# Side-chain swaps in an antibody Fv against a bacterial SET protein

The target is a bacterial protein annotated as nuclear protein SET, possibly a single domain of it. The site addressed here consists mostly of loops, with some strand and helix residues, and mixes hydrophobic side chains, exposed backbone and charges of both signs.

Target sequence: MNHESIEIKASSHGLGVFAKKIFVKNEQILHYAGAVISSGSAQEVDEADHCLQIGPNIFLGPSGEADDYLNHSCEPNSAVIINGQNATLIALRKIIPDEEIVNDYSLTVDEAGWTMRCTCDSSKCRGTIKSFRELPKDWQAHYKAMGIVPKFILENTPPRSIP

Starting Fv: VH: QVQLVQSGAEVRKPGASTKVSCKASGYTFISYSMHWVRQAPGQGLEWMGIIDPNLGFTTYAQKLQGRVTMTRDTSTSTVYMELSSLRSEDTAVYYCARLLTRRGNGPFRAGYWGQGTLVTVSS VL: QSVLTQPSSVSGTPGQRVTISCSGSSSIIGRYDVNWYQQLPGTAPKLLIYGDNKRPSGVPDRFSGSKSGTSASLAISGLQSEDEADYYCAARGEIPNTGVFGGGTKLTVL

In silico complex, binder last:
């Protein structure tokens, strides 16, 4: 959980993940450790917010590890890279000790109508965040140009059906 | 189904301590923080604190600092709230409450509540 | 002190629309979600509205929430006798990872 490169402590959103060393651009920060959950087990609606979507109907569930404590920012310093059923967090820029490590949740959400209020305090804060394909087109283009949009979103998967 | 089942009512004397338990079932225990809220007779709800059962990390209401301790036992999916140096104004129903979701603005979105535990402090 | 302020009581007759206000600082209500709880006599509180205006499954659509500036509001349309209860607003406290309740509002159905 806490180790030499990262620690979990209080943030404005409860608990957050903080750097204990310098991370350079593209450096791997952590691996997501949750168990794979298919759409057949998506009946656990109450746990959806603790899952990372990694495919059209595939999620990584809660791990009990540091990846469970990563918070959202509309101006992220990290991004999730998905390869098959594996997910890793990489630095998007230099991250210094004691800086909170944050990602943009919209990059890994493909659920129609999903929203969350954001208070990240960035000048670029979207106020209310949404699924990737419901972001303004300039935001979508920006993230696509950075090469950090997951493949399953780029392939125009239909929004998942919510009972 | 998410269930939160609390320990039974207690009567305590001033200066004593009380420890209320809250046993959780129907969900992944370590994935959700647990709040404690109390309500004195005829009064409103008062937030007491929160525990992250995965890490045991706690944050307490300022007025209760030094008197309240929240712990958990992950093997039994149980959280505990202990209040020491009891006073008559600590007479209240004590509730545990689980968040609806773990992410979002503010931690105080309690979707599931225990049945409540009456603690009476009388001399 | 960051305190959420509610009227101590409101009343209405069956079929009417009533509103319950919750005011606080811009650093709390202006910035963070307001949630609403209903407490029927002798029962635990029940989450009624979250995220300012969202209803959990099972909450009738005659309950609605809204927020403007530093004031949040719970509206109950088509008032029914079973709506007689105490209502609390809640939000994140000024200190991270804390919570705060408003003082509560007793709704009487006449």
């Amino acid at each position: 959980m806490n180790h030499e490169s990262i620690e979990i402590k209080a943030s404005s959103h409860g608990l957050g993940v903080f750097a204990k060393k310098i991370f350079v651009k593209n450096e791997q920060i952590l691996h997501y450790a949750g168990a794979v959950i298919s759409s057949g087990s998506a009946q656990e609606v109450d746990e959806a917010d603790h899952c990372l979507q990694i495919g059209p109907n595939i999620f990584l569930g809660p791990s009990g590890e540091a990846d469970d404590y990563l918070n959202h920012s509309c101006e992220p310093n990290s991004a999730v890279i998905i390869n098959g059923q594996n997910a890793t967090l990489i630095a998007l820029r230099k991250i210094i000790p004691d800086e909170e490590i944050v990602n943009d949740y919209s990059l890994t959400v493909d659920e129609a109508g999903w929203t969350m209020r954001c208070t990240c305090d960035s000048s670029k804060c979207r106020g209310t965040i949404k699924s990737f394909r419901e972001l303004p087109k300039d935001w979508q283009a920006h993230y696509k140009a950075m090469g950090i949009v997951p493949k399953f979103i780029l392939e125009n998967t239909p929004p998942r059906s919510i009972p | 189904q998410v269930q939160l089942v609390q320990s039974g009512a207690e009567v305590r004397k001033p200066g004593a301590s009380t420890k209320v338990s809250c046993k959780a079932s129907g969900y992944t225990f370590i994935s959700y923080s647990m709040h404690w809220v109390r309500q004195a007779p005829g009064q409103g709800l008062e937030w007491m604190g929160i525990i992250d059962p995965n890490l045991g990390f706690t944050t307490y209401a300022q007025k209760l600092q030094g008197r309240v301790t929240m712990t958990r036992d992950t093997s039994t999916s149980t959280v505990y709230m202990e209040l020491s140096s009891l006073r008559s104004e600590d007479t209240a129903v004590y509730y545990c409450a689980r968040l609806l979701t773990r992410r979002g603005n503010g931690p105080f979105r309690a979707g599931y509540w225990g049945q409540g535990t009456l603690v009476t402090v009388s001399s | 002190q960051s305190v959420l302020t509610q009227p101590s009581s409101v009343s209405g007759t069956p079929g009417q629309r009533v509103t319950i206000s919750c005011s606080g600082s811009s650093s709390i209500i202006g910035r963070y979600d307001v949630n609403w709880y209903q407490q029927l006599p002798g029962t635990a509180p029940k989450l009624l509205i979250y995220g300012d205006n969202k209803r959990p499954s099972g909450v009738p659509d005659r309950f609605s929430g809204s927020k403007s500036g530093t004031s949040a509001s719970l509206a109950i349309s088509g008032l029914q006798s079973e709506d007689e209860a105490d209502y609390y607003c809640a939000a994140r406290g000024e200190i991270p990872n804390t919570g705060v309740f408003g003082g509560g509002t007793k709704l009487t159905v006449l």

All structures and outcomes come from a predictive model, and no binding has been measured. Numbering is sequential along each chain and follows no antibody scheme. Binder residues are marked heavy or light; unmarked residues belong to the target.

At the start, heavy D52, N54, L55 and F57 of CDR-H2 gather around the target's I8, L15, G64 and Y69, while CDR-H3 reaches H50 and D68. The light chain meets the S11 to G14 segment and forms salt bridges with R117 and D121. Each step is built on, and compared with, the best design so far, called the reference.

## Step 1: heavy S31F

Heavy S31F, in CDR-H1, makes the modelled interaction stronger. The serine only grazes P62, whereas the phenylalanine lies along P62, S63 and G64. A flat ring probably suits this loop, where proline offers a nonpolar surface and glycine leaves the backbone accessible. A salt bridge also appears between heavy R109 and the target's D49. This design becomes the reference.

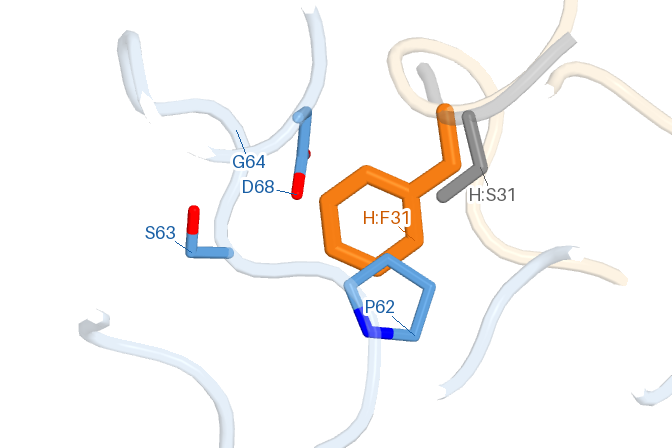
Heavy S31F beside target P62, S63, G64 and D68, with the old side chain in gray, the new one in orange and target residues in blue. Only one of the repeated predictions is pictured each time, with dashes for its possible hydrogen bonds; the description keeps to bonds found in a majority of the models.

## Step 2: heavy D52A + Y112D

Heavy D52A + Y112D produces a large predicted loss, and the reference stands. Heavy D52 normally rests against L15 and Y69 and hydrogen-bonds to the tyrosine, while heavy Y112 in CDR-H3 makes no lasting target contact. The variant cannot be placed reliably on the target, so its contacts are unknown. Losing the hydrogen bond is a plausible cause, but the two swaps are not separated.

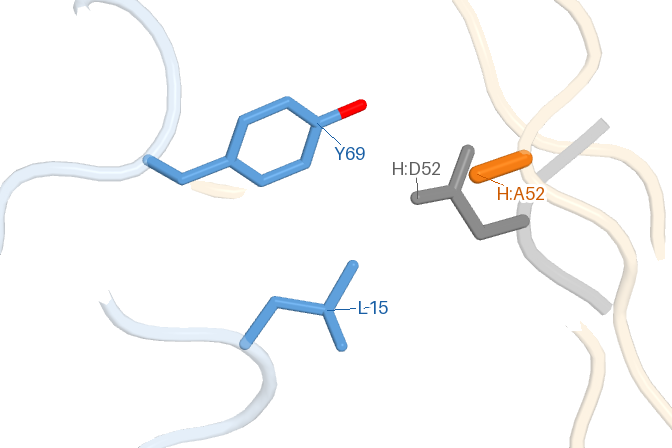
Heavy D52A with target L15 and Y69.

## Step 3: heavy F31S + L99Q

With heavy F31S + L99Q, the modelled interaction gets weaker. The restored serine gives up the ring's coverage of P62 to G64, and heavy position 99 in CDR-H3 has no stable target contact as either residue. The salt bridge from heavy R109 to D49 disappears, although heavy R103 gains a hydrogen bond to the D49 backbone. Reversing step 1 may be enough to explain the result. Neither swap is kept.

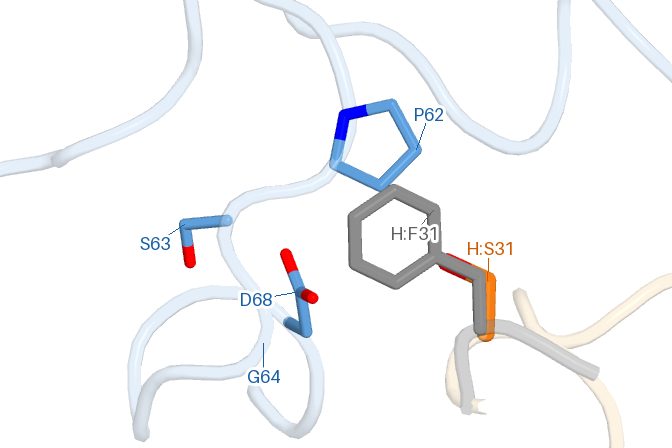
Heavy F31S next to target P62, S63, G64 and D68.

## Step 4: heavy T101S + R102G

The CDR-H3 pair heavy T101S + R102G yields a predicted gain and is carried forward. The threonine brushes D49 and H50, the serine only D49. The arginine lies against H50, bonds to it through its own backbone and forms a salt bridge with D68, whereas glycine retains just a faint contact with H50. Heavy L55 also loses touch with M1.

These lost contacts do not explain the gain. A less bulky, more flexible loop may settle more easily against the target, though neither swap can be credited alone.

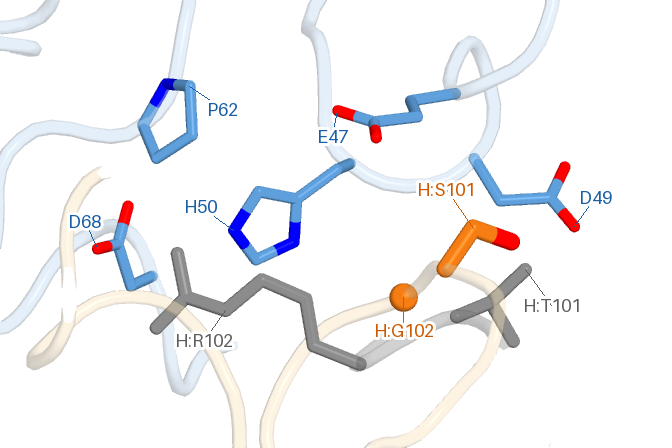
Heavy T101S + R102G near target E47, D49, H50, P62 and D68.

## Step 5: heavy L55V + L99Q

Heavy L55V + L99Q leaves the modelled interaction about the same, so the reference is unchanged. Leucine at heavy 55 sits against I8 and Y69, while the shorter valine only skims L15 and Y69. Heavy 99 again makes no steady contact. The hydrophobic patch appears to tolerate a smaller aliphatic residue, at least in this pairing.

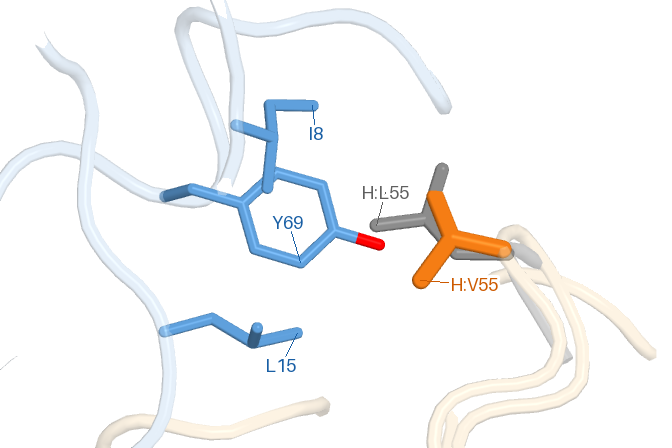
Heavy L55V with target I8, L15 and Y69.

## Step 6: heavy F31Y + light P96M

A predicted loss follows heavy F31Y + light P96M, and both swaps are dropped. The tyrosine touches P62 and hydrogen-bonds to its backbone, but no longer covers S63 and G64. In CDR-L3, methionine extends the proline's contact with S12 to include S11.

The Fv also shifts, losing the heavy R109 salt bridge to D49 and the close fit of heavy N54 against G64 and light R31 against T119. The local additions may come at the expense of the wider fit, and either swap could be responsible.

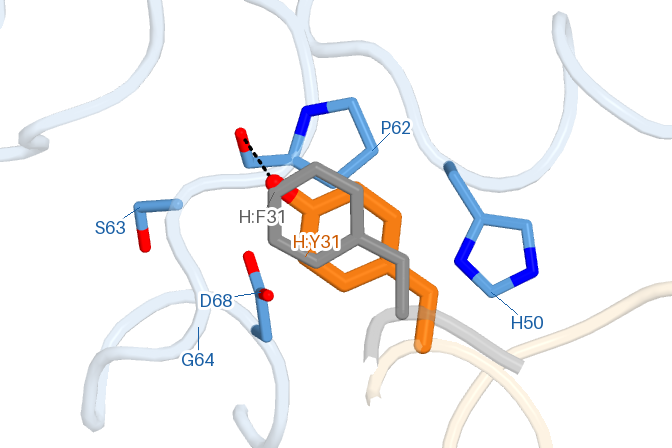
Heavy F31Y among target H50, P62, S63, G64 and D68.

## Step 7: heavy N54R

The single swap heavy N54R makes the modelled interaction much weaker and is discarded. The asparagine links the G64 backbone and Y69 through hydrogen bonds. Arginine keeps the G64 contacts and reaches E65 to form a salt bridge, but loses the bond to Y69. Elsewhere, light D33 fits more closely against R117.

The position probably needs a short polar group that can reach Y69. A surface salt bridge often contributes little, because both charges must give up favorable contact with water.

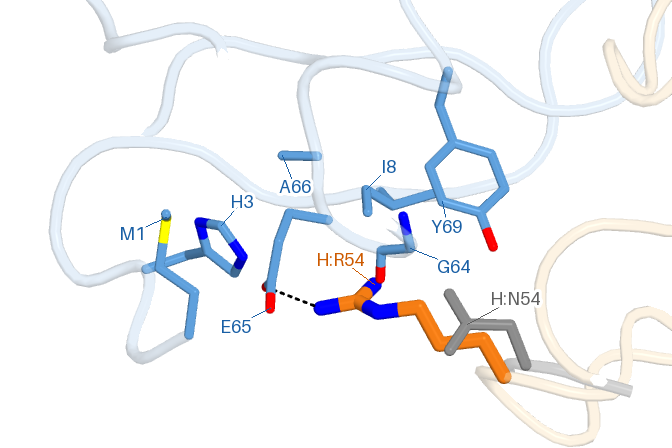
Heavy N54R with surrounding target residues, including G64, E65 and Y69.

## Step 8: heavy G102D + light D33L

Heavy G102D + light D33L registers a predicted loss, leaving the reference in place. Heavy 102 exchanges a marginal contact with H50 for one with D49. In CDR-L1, the leucine still touches R117 but cannot reproduce the aspartate's salt bridge.

The pose moves: heavy R103 leaves D68 for D49, heavy N105 gains a hydrogen bond to T119, and light P96 separates from S12. Both the missing charge pair and a new carboxylate near acidic D49 could contribute.

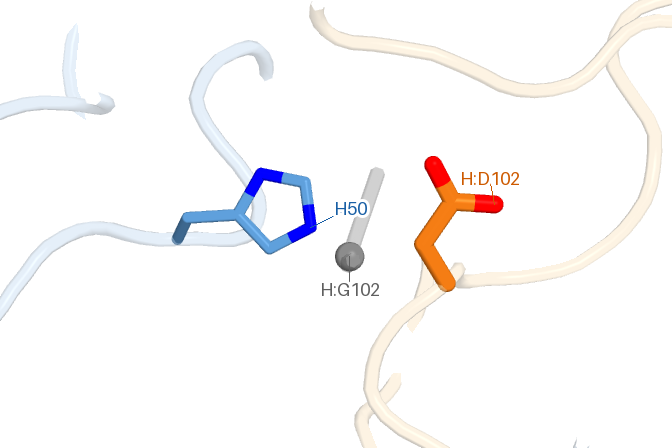
Heavy G102D near target H50, with the old binder superimposed on the new pose.

## Step 9: heavy R103K + N105H

No clear predicted change results from heavy R103K + N105H, and these CDR-H3 swaps are not retained. Lysine preserves the arginine's contacts with H50 and D68. It loses a hydrogen bond to the D67 backbone but adds one to the H50 backbone, along with a salt bridge to D68.

The asparagine lies against G14 and L15 and bonds to N71 and the L15 backbone, whereas histidine leans on H50 and Y69. Heavy L55 regains M1. The new contacts may roughly offset the old.

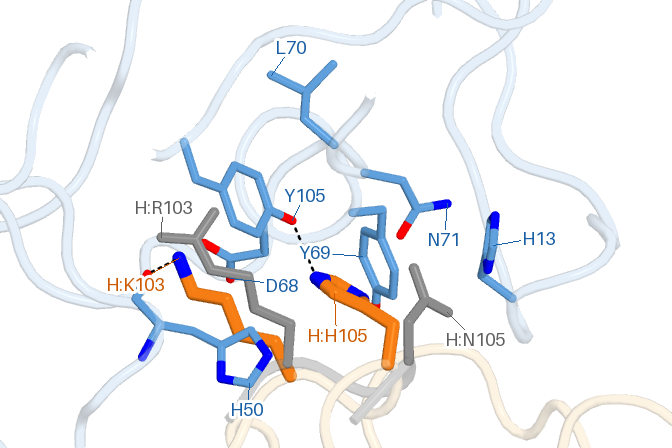
Heavy R103K + N105H with target residues including H13, H50, D68, Y69 and N71.

## Step 10: heavy G102P + N105I

The modelled interaction weakens with heavy G102P + N105I, so the reference holds. Proline makes fuller contact with H50 than glycine does. Isoleucine, however, loses the asparagine's hydrogen bonds to L15 and N71 and merely brushes H13. The missing polar group is a likely cause, although proline may also stiffen the loop unfavorably.

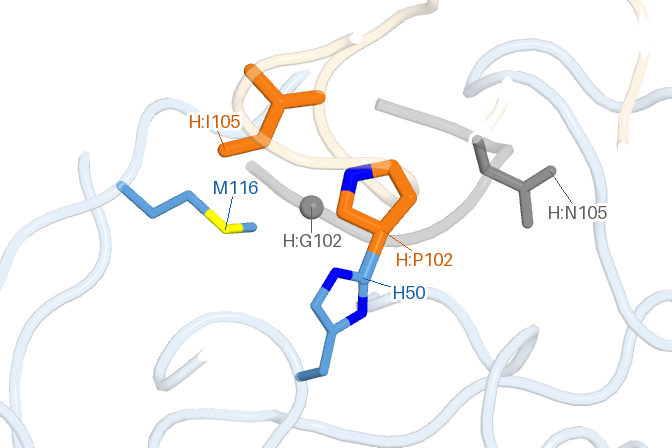
Heavy G102P + N105I with target H50 and M116, the old binder overlaid on the new pose.

## Step 11: heavy Y32H + R103K

After heavy Y32H + R103K, the modelled interaction is essentially level, and the pair is set aside. In CDR-H1, histidine rests against D46, where tyrosine only grazed E47. The lysine this time contacts D49 in place of H50, D67 and D68.

Heavy R98 gains a salt bridge to D46 as heavy R109 loses its bridge to D49. Heavy F31 trades G64 for E47, and heavy L55 picks up M1. The target's acidic loop seems to accept alternative arrangements.

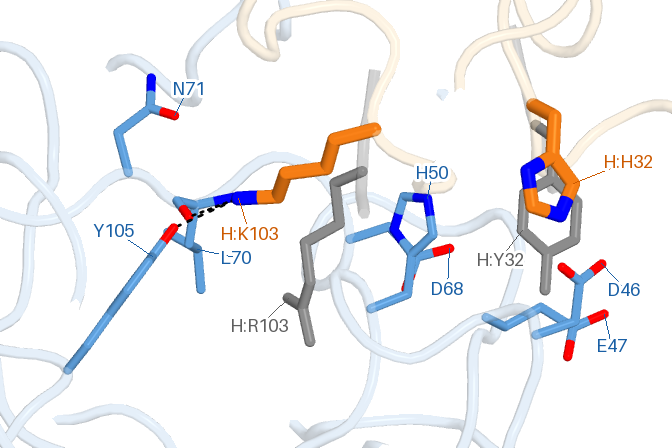
Heavy Y32H + R103K with target residues including D46, E47, H50 and D68.

## Step 12: heavy L99D + F108Y

Heavy L99D + F108Y strengthens the modelled interaction and becomes the reference. Neither CDR-H3 position contacts the target consistently, before or after. The pose shifts, however, and light N97 gains hydrogen bonds to the backbone of S11 and G14, while light P96 releases S12. The effect appears indirect, perhaps acting through loop shape or the pairing of the chains, and cannot be assigned to one swap.

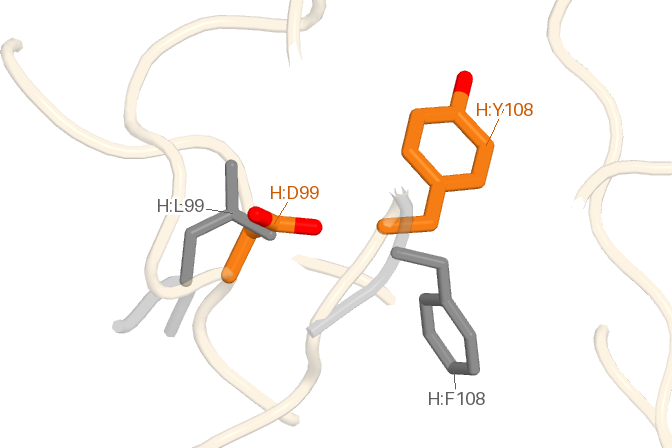
Heavy L99D + F108Y, with no target residue near enough to be shown.

## Step 13: heavy F31M + light N97T

For heavy F31M + light N97T, the result is a predicted loss, and neither swap is adopted. Methionine keeps P62 and bonds to H50 through its own backbone, but loses S63. Threonine touches H13 and forfeits the asparagine's hydrogen bonds to S11 and G14. A new bond from heavy N105 to the G14 backbone apparently does not compensate. Removing the ring, the amide or both could account for the outcome.

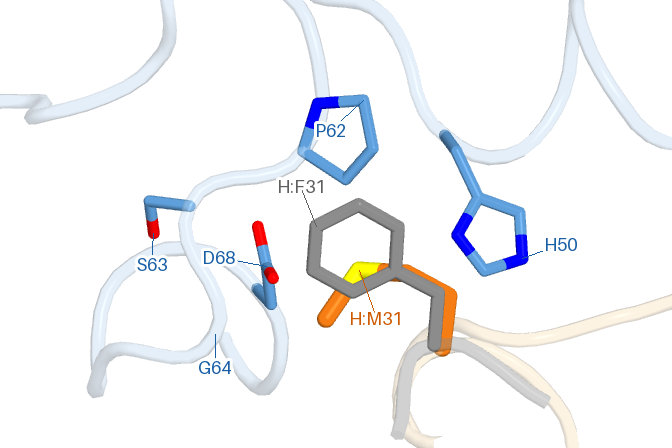
Heavy F31M beside target H50, P62, S63, G64 and D68.

## Step 14: heavy L55W

Heavy L55W gives a weaker modelled interaction, and the reference keeps its leucine. Tryptophan maintains the contacts with I8 and Y69, reaches M1 and adds a hydrogen bond to Y69, so the contacts alone do not explain the loss. Since valine seems tolerated here, the bulk of the indole may carry a cost.

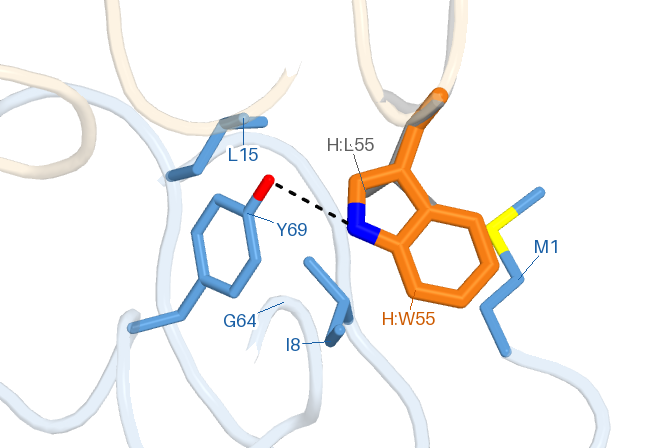
Heavy L55W among target M1, I8, L15, G64 and Y69.

## The resulting design: heavy S31F + L99D + T101S + R102G + F108Y

The best design is that of step 12, which also carries the swaps from steps 1 and 4 and an unaltered light chain. It shows a large predicted gain over the start, and its interface is modelled with confidence.

Final Fv: VH: QVQLVQSGAEVRKPGASTKVSCKASGYTFIFYSMHWVRQAPGQGLEWMGIIDPNLGFTTYAQKLQGRVTMTRDTSTSTVYMELSSLRSEDTAVYYCARDLSGRGNGPYRAGYWGQGTLVTVSS VL: QSVLTQPSSVSGTPGQRVTISCSGSSSIIGRYDVNWYQQLPGTAPKLLIYGDNKRPSGVPDRFSGSKSGTSASLAISGLQSEDEADYYCAARGEIPNTGVFGGGTKLTVL

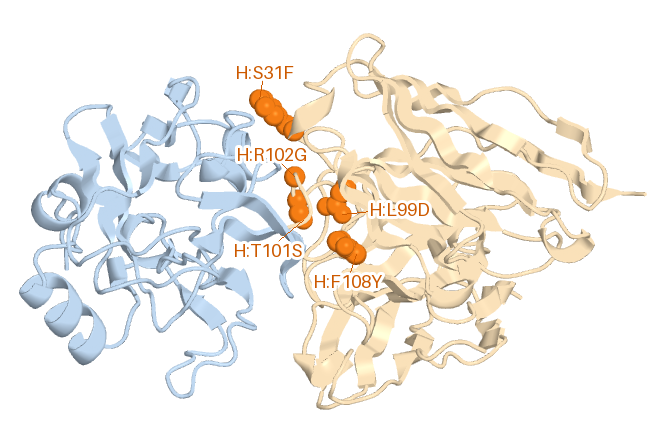
The final complex, with the target in pale blue, the binder in pale orange and side chains that differ from the start as orange spheres.

## What this target wants from a binder

The predictions favor phenylalanine at heavy 31, against P62 and S63, and short hydrogen-bonding residues at heavy 52 and 54, directed at Y69. Beside these, a modest aliphatic side chain at heavy 55 suits the I8 and Y69 patch, while heavy F57, never varied, covers A10 and L15. In CDR-H3, they favor small residues at heavy 101 and 102 and the combination of heavy D99 and Y108, each supported only as a pair.

Asparagines at heavy 105 and light 97 bond to the target backbone between S11 and L15. Complementary charges complete the modelled interface: heavy R109 with D49, light R31 with D121, and light D33 and light D52 with R117.

Single swaps argue against arginine at heavy 54 and tryptophan at heavy 55, even though both add contacts. Paired swaps suggest, less directly, avoiding tyrosine or methionine at heavy 31, aspartate or proline at heavy 102, threonine at light 97, and nonpolar replacements for heavy D52, heavy N105 or light D33.